# Designing a minibinder against the helices and strands of an OmpH-like protein

The surface covered by the binder ran along the helices of a bacterial OmpH-like outer membrane protein and onto its neighboring strands. It mixed leucines and valines with charged and polar side chains. The binder, a 64-residue protein with two helices, laid its second helix along this surface.

Target sequence: MVVLSTFLLAGCGRPAVGVVDTQRVLNESVLALSYQKQLNDREKLMAAELSIAAQRLDRRALEQQRLAYLRELQQLRAELEERLNRRLREVVEEVARKERVRVVLVKSAAVVGGKDLTDQVLEKLR

Starting binder sequence: DDEEEMKALKKKYEKLKKKVLKKLEEGGDDDEELLRAAVQPLQAEFMVEIFSRFSEYEEKIRNA

All structures and binding effects described here were computed rather than measured, however plausible they seem. Each round changed the parent sequence, meaning the best design up to that point, and was compared with it. Changes always refer to the binder.

## The long helix and its flanks

Round 1 combined p.Asp29Gln, p.Ile50Arg and p.Ser55Asp. Binder Ile50 had rested against target Glu81 and Leu84, while Asp29 and Ser55 only grazed target Arg102 and Arg77, respectively. Computed binding went down sharply, and the model could not place the variant reliably. Putting a charge beside the target's leucine may have been costly, although the three changes could not be separated.

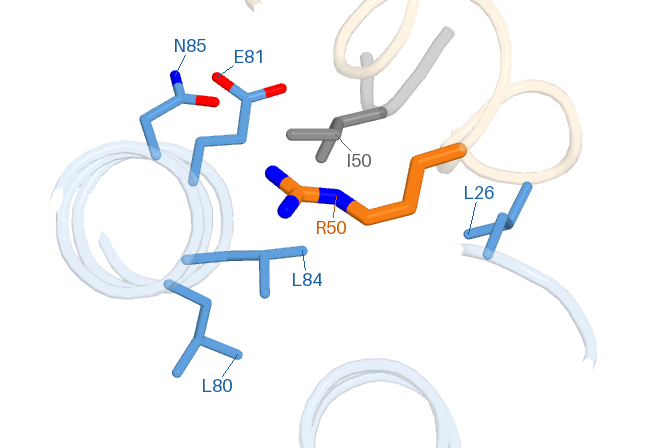
The p.Ile50Arg change near target Leu26, Glu81 and Leu84, with the old side chain gray, the new one orange and the target's residues blue. Throughout, dashed lines are the polar contacts of just the one model drawn; some don't hold up in repeat predictions, and the text doesn't count them.

In round 2 came p.Leu34Asn, p.Glu45Asp and p.Ser55Gly. Binder Leu34 had leaned on target Arg102 and Glu45 on target Val106, with Ser55 at the fringe. The variant was less likely to bind, by the model. Asp45 still reached target Val106, but Asn34 made no lasting contact, and binder Asp31 lost its salt bridge to target Arg102. Both asparagine and glycine favor helices less than the residues they replaced, which may have contributed.

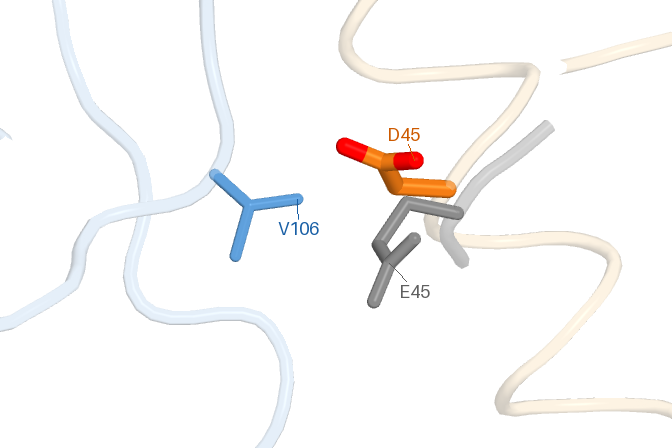
The p.Glu45Asp change beside target Val106.

Round 3 introduced p.Tyr57Pro and p.Lys60Arg. Binder Tyr57 had covered target Leu39, Asn40 and Glu43, and Lys60 had also touched that glutamate. Computed binding was essentially unchanged, and the parent sequence stayed. Pro57 met the same three residues, while Arg60 formed a hydrogen bond to target Asn40 and a salt bridge to target Glu43. These bonds may have offset the strain that proline usually brings to a helix.

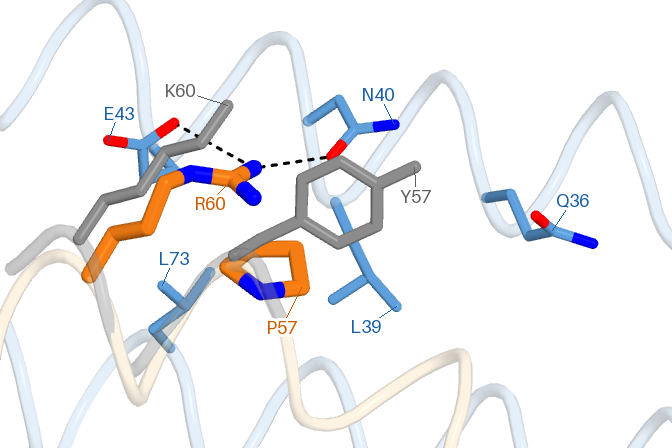
The p.Tyr57Pro and p.Lys60Arg changes with target Leu39, Asn40 and Glu43.

Round 4 tested p.Phe46Ile, p.Ser55Lys and p.Tyr57Thr. Binder Phe46 had sat among target Thr22, Val25, Leu26, Leu84, Asn85 and Leu88, Ser55 near target Arg77, and Tyr57 over target Leu39, Asn40 and Glu43. The result was a predicted loss. Ile46 fell short of target Leu84 and Asn85, and Lys55 brought a positive charge close to target Arg77. Poorer packing and repulsion plausibly outweighed the hydrogen bonds from Thr57 to target Gln36 and Asn40.

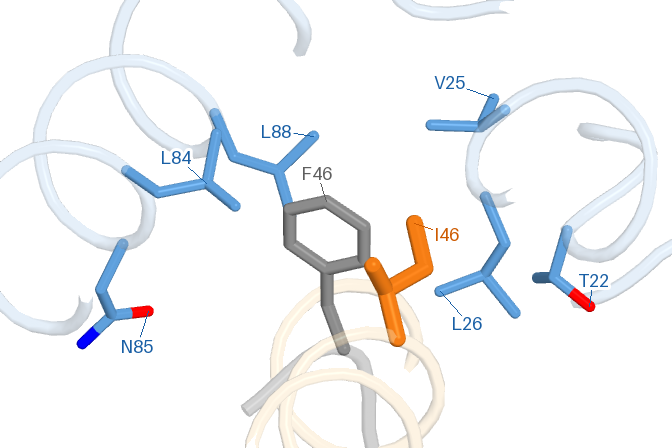
The p.Phe46Ile change among target Thr22, Val25, Leu26, Leu84, Asn85 and Leu88.

The changes in round 5 were p.Leu24Phe, p.Ala38Phe and p.Phe54Leu. Binder Leu24 and Ala38 had touched target Arg102 and Val103, respectively, while Phe54 spanned target Tyr35, Gln36, Leu39, Arg77, Leu80 and Leu84. This set was computed to be unfavorable. Both new phenylalanines gained contacts around the target's strands, but Leu54 lost target Tyr35, Leu80 and Leu84. Leucine may have been too small for that pocket, or the added rings may have disturbed the fit.

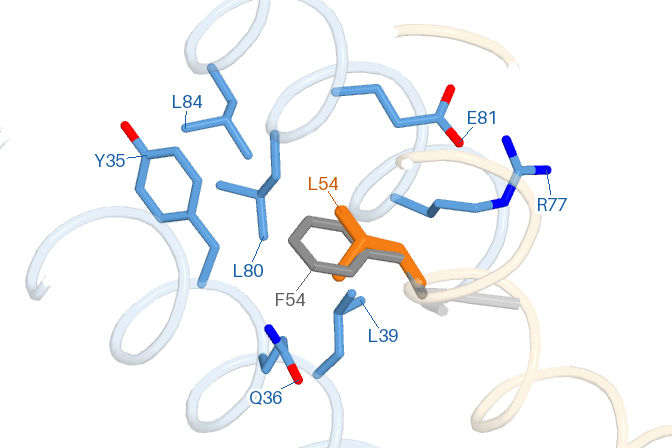
The p.Phe54Leu change with target Tyr35, Gln36, Leu39, Arg77, Leu80 and Leu84.

## Along the target's helices

Round 6 brought together p.Met47Glu, p.Glu49Thr and p.Tyr57Ile. Binder Met47 had lain against target Glu81 and Asn85, Glu49 had hydrogen-bonded to target Thr22, and Tyr57 had covered the patch around target Leu39. A large predicted loss followed, with no dependable binding arrangement. Threonine and isoleucine both branch close to the backbone, which can strain a helix, but there were no contacts from which to confirm a cause.

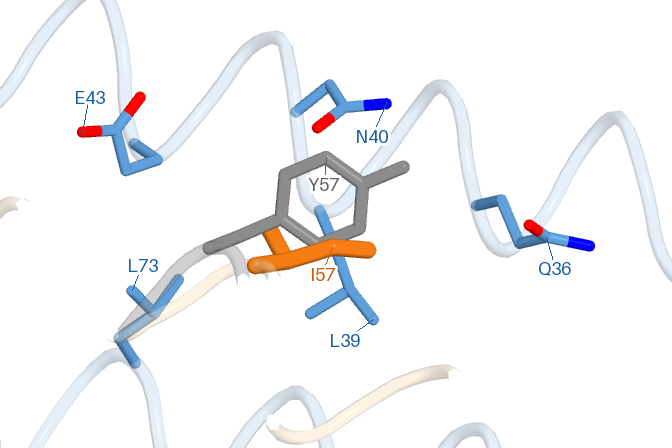
The p.Tyr57Ile change near target Leu39, Asn40 and Glu43.

Round 7 paired p.Leu34Asn, at the contact with target Arg102, with p.Phe54Gln, in the pocket lined by target Tyr35, Leu39 and Leu84. The model found this variant far less likely to bind and settled on no clear placement. Asn34 had also appeared in the milder loss of round 2, so suspicion fell on Gln54, a polar amide in a largely hydrophobic site.

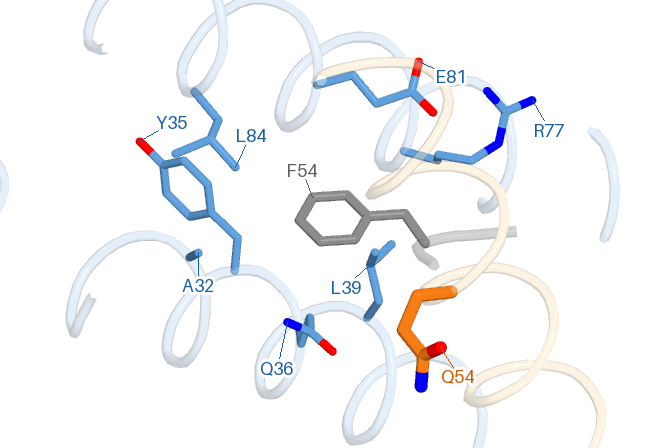
The p.Phe54Gln change, laid onto the parent sequence's pose, near target Tyr35, Leu39 and Leu84.

In round 8, p.Tyr57Phe and p.Lys60Tyr replaced the pair of binder residues that had covered target Leu39, Asn40 and Glu43. Computed binding held about level, and neither change was kept. Phe57 contacted target Gln36, Leu39 and Asn40, while Tyr60 lay against target Glu43 and made a backbone hydrogen bond with it. The hydroxyl of Tyr57 thus seemed dispensable in this setting.

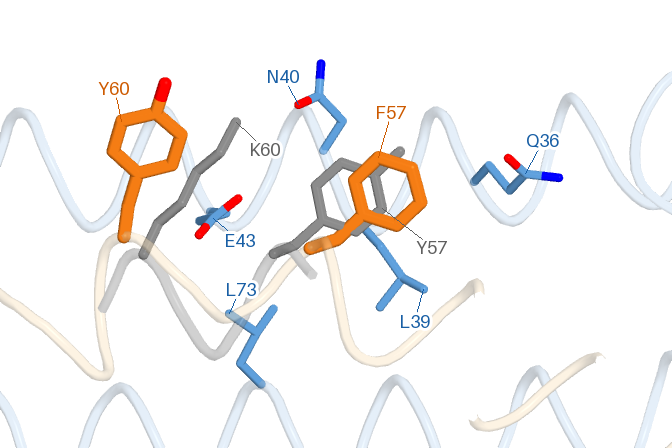
The p.Tyr57Phe and p.Lys60Tyr changes with target Gln36, Leu39, Asn40 and Glu43.

Round 9 combined p.Met47Glu and p.Phe51Tyr. Binder Met47 had touched target Glu81 and Asn85, and Phe51 target Arg77 and Glu81. Computed binding went up, and both changes entered the parent sequence. Tyr51 kept the ring's contacts, whereas Glu47 only brushed target Asn85. Elsewhere, binder Ile50 reached target Leu26 and Tyr57 hydrogen-bonded to target Gln36. More polar side chains may have suited this charged edge, though the contacts offered no clear explanation. Glu47 was evidently not sufficient to explain round 6.

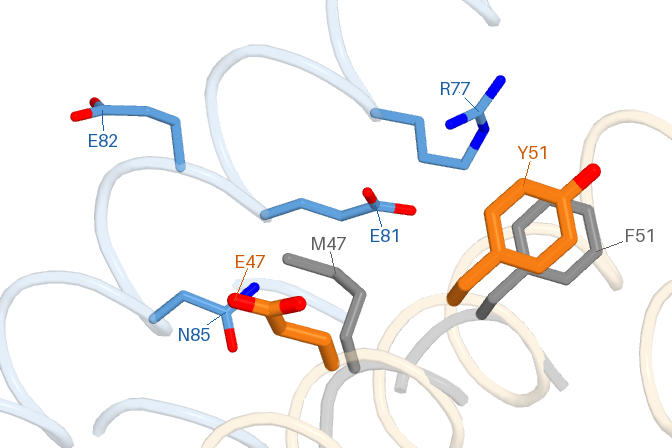
The p.Phe51Tyr and p.Met47Glu changes facing target Arg77, Glu81 and Asn85.

## The strand region and the binder's tail

Round 10 made the changes p.Val39Ile, p.Pro41Ala and p.Ala64Arg. Binder Val39 had rested on target Val92 and Glu93, Pro41 on target Leu105, and the terminal Ala64 had scarcely reached target Arg66. The predicted gain was large, and all three were carried forward. Ile39 kept the valine's partners, and Ala41 had no consistent contact. Arg64 lay along target Ala47 and Leu50, hydrogen-bonding to the backbone of that alanine and to target Ser51. A new terminal anchor and a helix relieved of proline were both plausible causes.

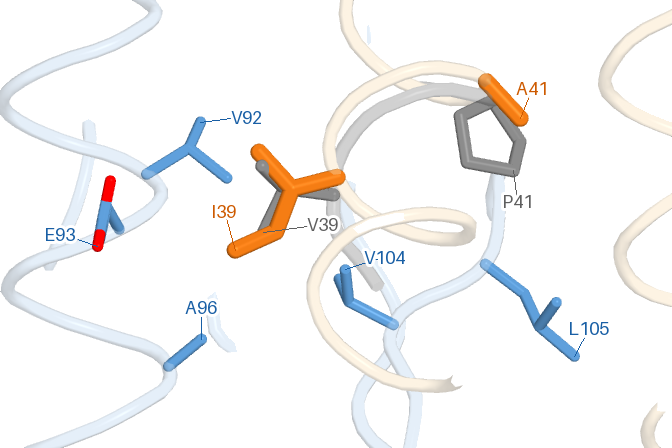
The p.Val39Ile and p.Pro41Ala changes near target Val92, Glu93, Val104 and Leu105.

Round 11 tried p.Leu34Tyr, p.Glu45His and p.Tyr51His. Binder Leu34 now touched target Val103, Glu45 target Thr22 and Val106, and Tyr51 target Arg77. Together they were computed to be unfavorable. His45 and His51 gained hydrogen bonds to target Thr22 and Glu81, respectively, but Tyr34 only skimmed target Arg102 and Val103. The new bonds may not have repaid the loss of the leucine's packing.

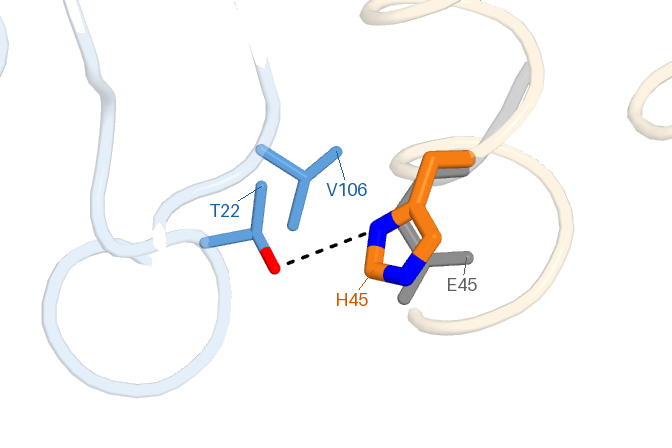
The p.Glu45His change beside target Thr22 and Val106.

Round 12 paired p.Leu42Val with p.Glu45Asn. Binder Leu42 had contacted target Val20, Val92, Val104 and Val106, next to Glu45 on target Thr22 and Val106. The variant was more likely to bind, by the model, and became the parent sequence. Val42 settled against target Val92, Val104 and Leu105, while Asn45 kept its predecessor's contacts and hydrogen-bonded to target Thr22. Two smaller side chains may have seated the helix better. The bond alone seemed insufficient, since His45 had made it too.

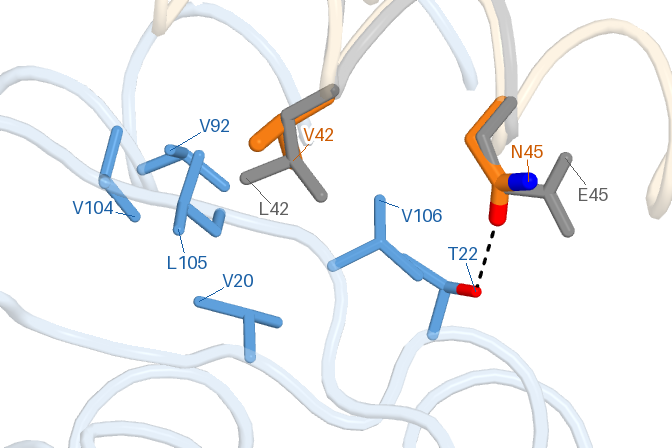
The p.Leu42Val and p.Glu45Asn changes with target Thr22, Val92, Val104, Leu105 and Val106.

In round 13 the changes were p.Ile39Lys and p.Asn45Trp, at binder positions touching target Glu93 and target Thr22 and Val106, respectively. Computed binding went down. Lys39 formed a salt bridge with target Glu93, and Trp45 retained the asparagine's contacts, including the hydrogen bond. Nearby, however, binder Glu32 and Leu35 lost target Arg97. The bulky ring or the new charge may have shifted this end of the helix.

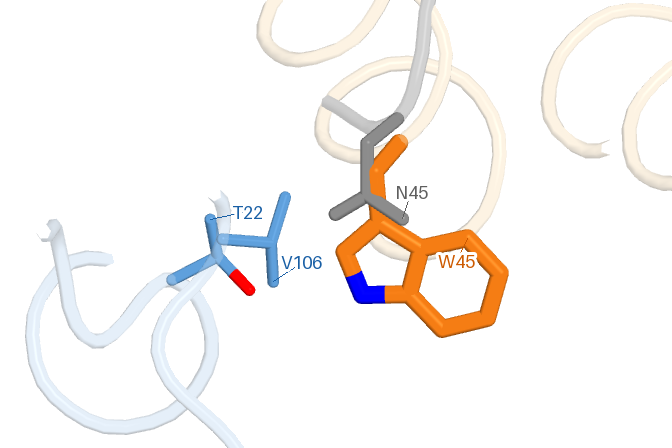
The p.Asn45Trp change against target Thr22 and Val106.

## The second half of the long helix

Round 14 combined p.Tyr57Pro, p.Ile61Leu and p.Arg62Ala. Binder Tyr57 had hydrogen-bonded to target Gln36 beside its usual patch. Ile61 had contacted target Glu43, Met46, Leu50 and Leu70, Arg62 had touched target Leu70, and both had backbone hydrogen bonds with target Arg66. The outcome was a predicted loss. Pro57 gave up the bond to target Gln36, Leu61 repacked against target Met46, Tyr69 and Leu70, and Ala62 kept the arginine's contacts. Proline may have cost more here than in round 3, when Arg60 accompanied it.

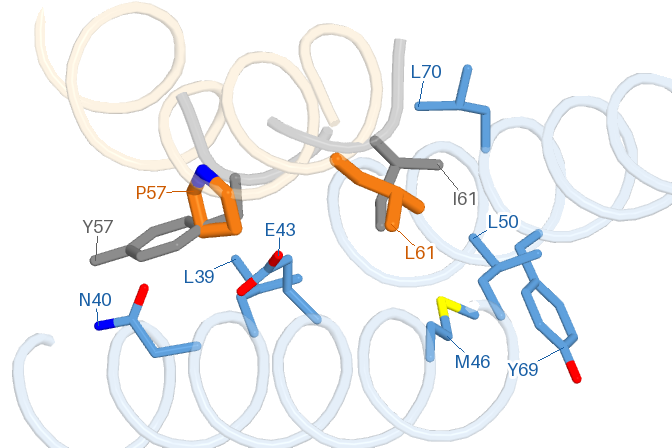
The p.Ile61Leu and p.Tyr57Pro changes with target Leu39, Asn40, Met46, Tyr69 and Leu70.

Round 15 introduced p.Glu49Leu and p.Ile50Val. Binder Glu49 had hydrogen-bonded to target Gln23 and touched target Leu26, while Ile50 bridged target Leu26, Glu81 and Leu84. The model saw no real difference in binding, so the parent sequence remained. Leu49 rested on target Thr22 and Gln23, and Val50 kept target Glu81 and Leu84. Nonpolar contact apparently sufficed, even though both positions let go of target Leu26.

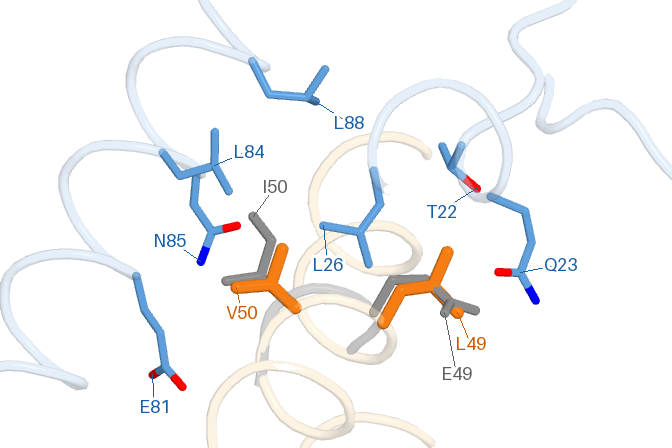
The p.Ile50Val and p.Glu49Leu changes near target Thr22, Gln23, Leu26, Glu81 and Leu84.

Round 16 tested p.Gln43Glu, p.Glu49Leu and p.Ile61Leu. Binder Gln43 had touched target Arg89, Glu49 target Gln23 and Leu26, and Ile61 the patch around target Met46 and Leu70. The set was computed to be neutral and was not adopted. Glu43 of the binder formed a salt bridge with target Arg89, Leu49 again met target Thr22 and Gln23, and Leu61 contacted target Met46, Ala47, Tyr69, Leu70 and Leu73. This suggested that Leu61 alone had not caused the loss in round 14.

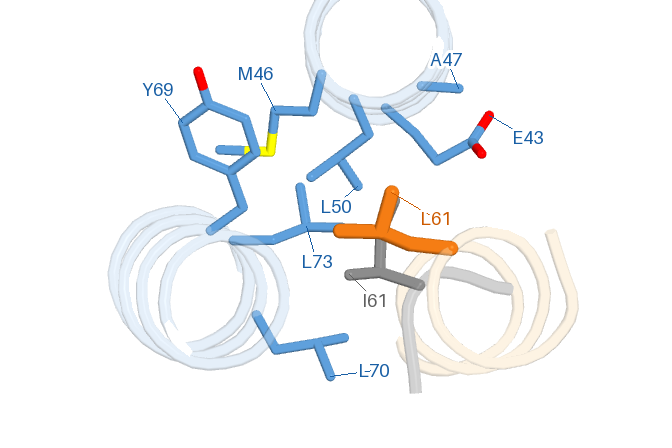
The p.Ile61Leu change among target Met46, Ala47, Tyr69, Leu70 and Leu73.

## The whole interface

The best design was the one from round 12, carrying p.Val39Ile, p.Pro41Ala, p.Leu42Val, p.Glu45Asn, p.Met47Glu, p.Phe51Tyr and p.Ala64Arg. It was far more likely to bind than the starting design, by the model, and its interface was predicted with confidence.

Final binder sequence: DDEEEMKALKKKYEKLKKKVLKKLEEGGDDDEELLRAAIQAVQANFEVEIYSRFSEYEEKIRNR

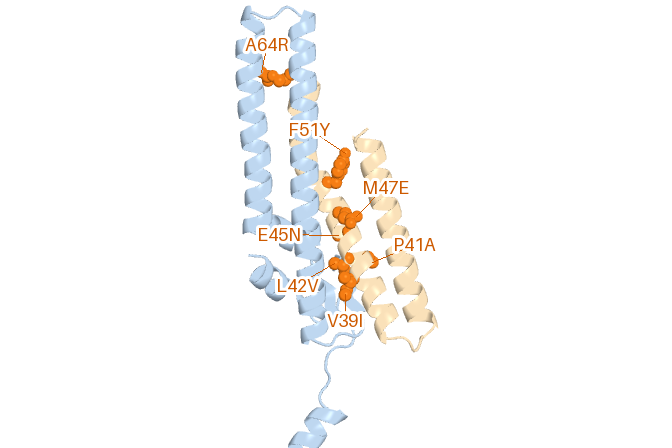
The final complex, with the target pale blue, the binder pale orange and side chains that differ from the start as orange spheres.

Because changes always came in groups, the lessons for single positions remained inferences. The predictions favored a hydrophobic stripe along the binder's second helix: Phe46 by target Val25, Leu26 and Leu88, Phe54 by target Tyr35, Leu39 and Leu84, and isoleucine or a similar aliphatic residue at binder positions 50 and 61. Toward the strands, they favored Leu34, Ile39, a compact Val42 and a small, neutral Asn45 facing target Thr22.

Around this stripe, the favored binder had Glu47 and Tyr51 at the polar edge, Glu58 paired with target Arg77, alanine in place of proline at 41, and Arg64 reaching target Ala47 and Ser51. Binder positions 49, 57 and 60 accepted some substitutions, depending on their neighbors. The predictions argued against shrinking either central phenylalanine, putting polar or charged groups into the stripe, placing a positive charge beside target Arg77, or adding bulk at binder position 45.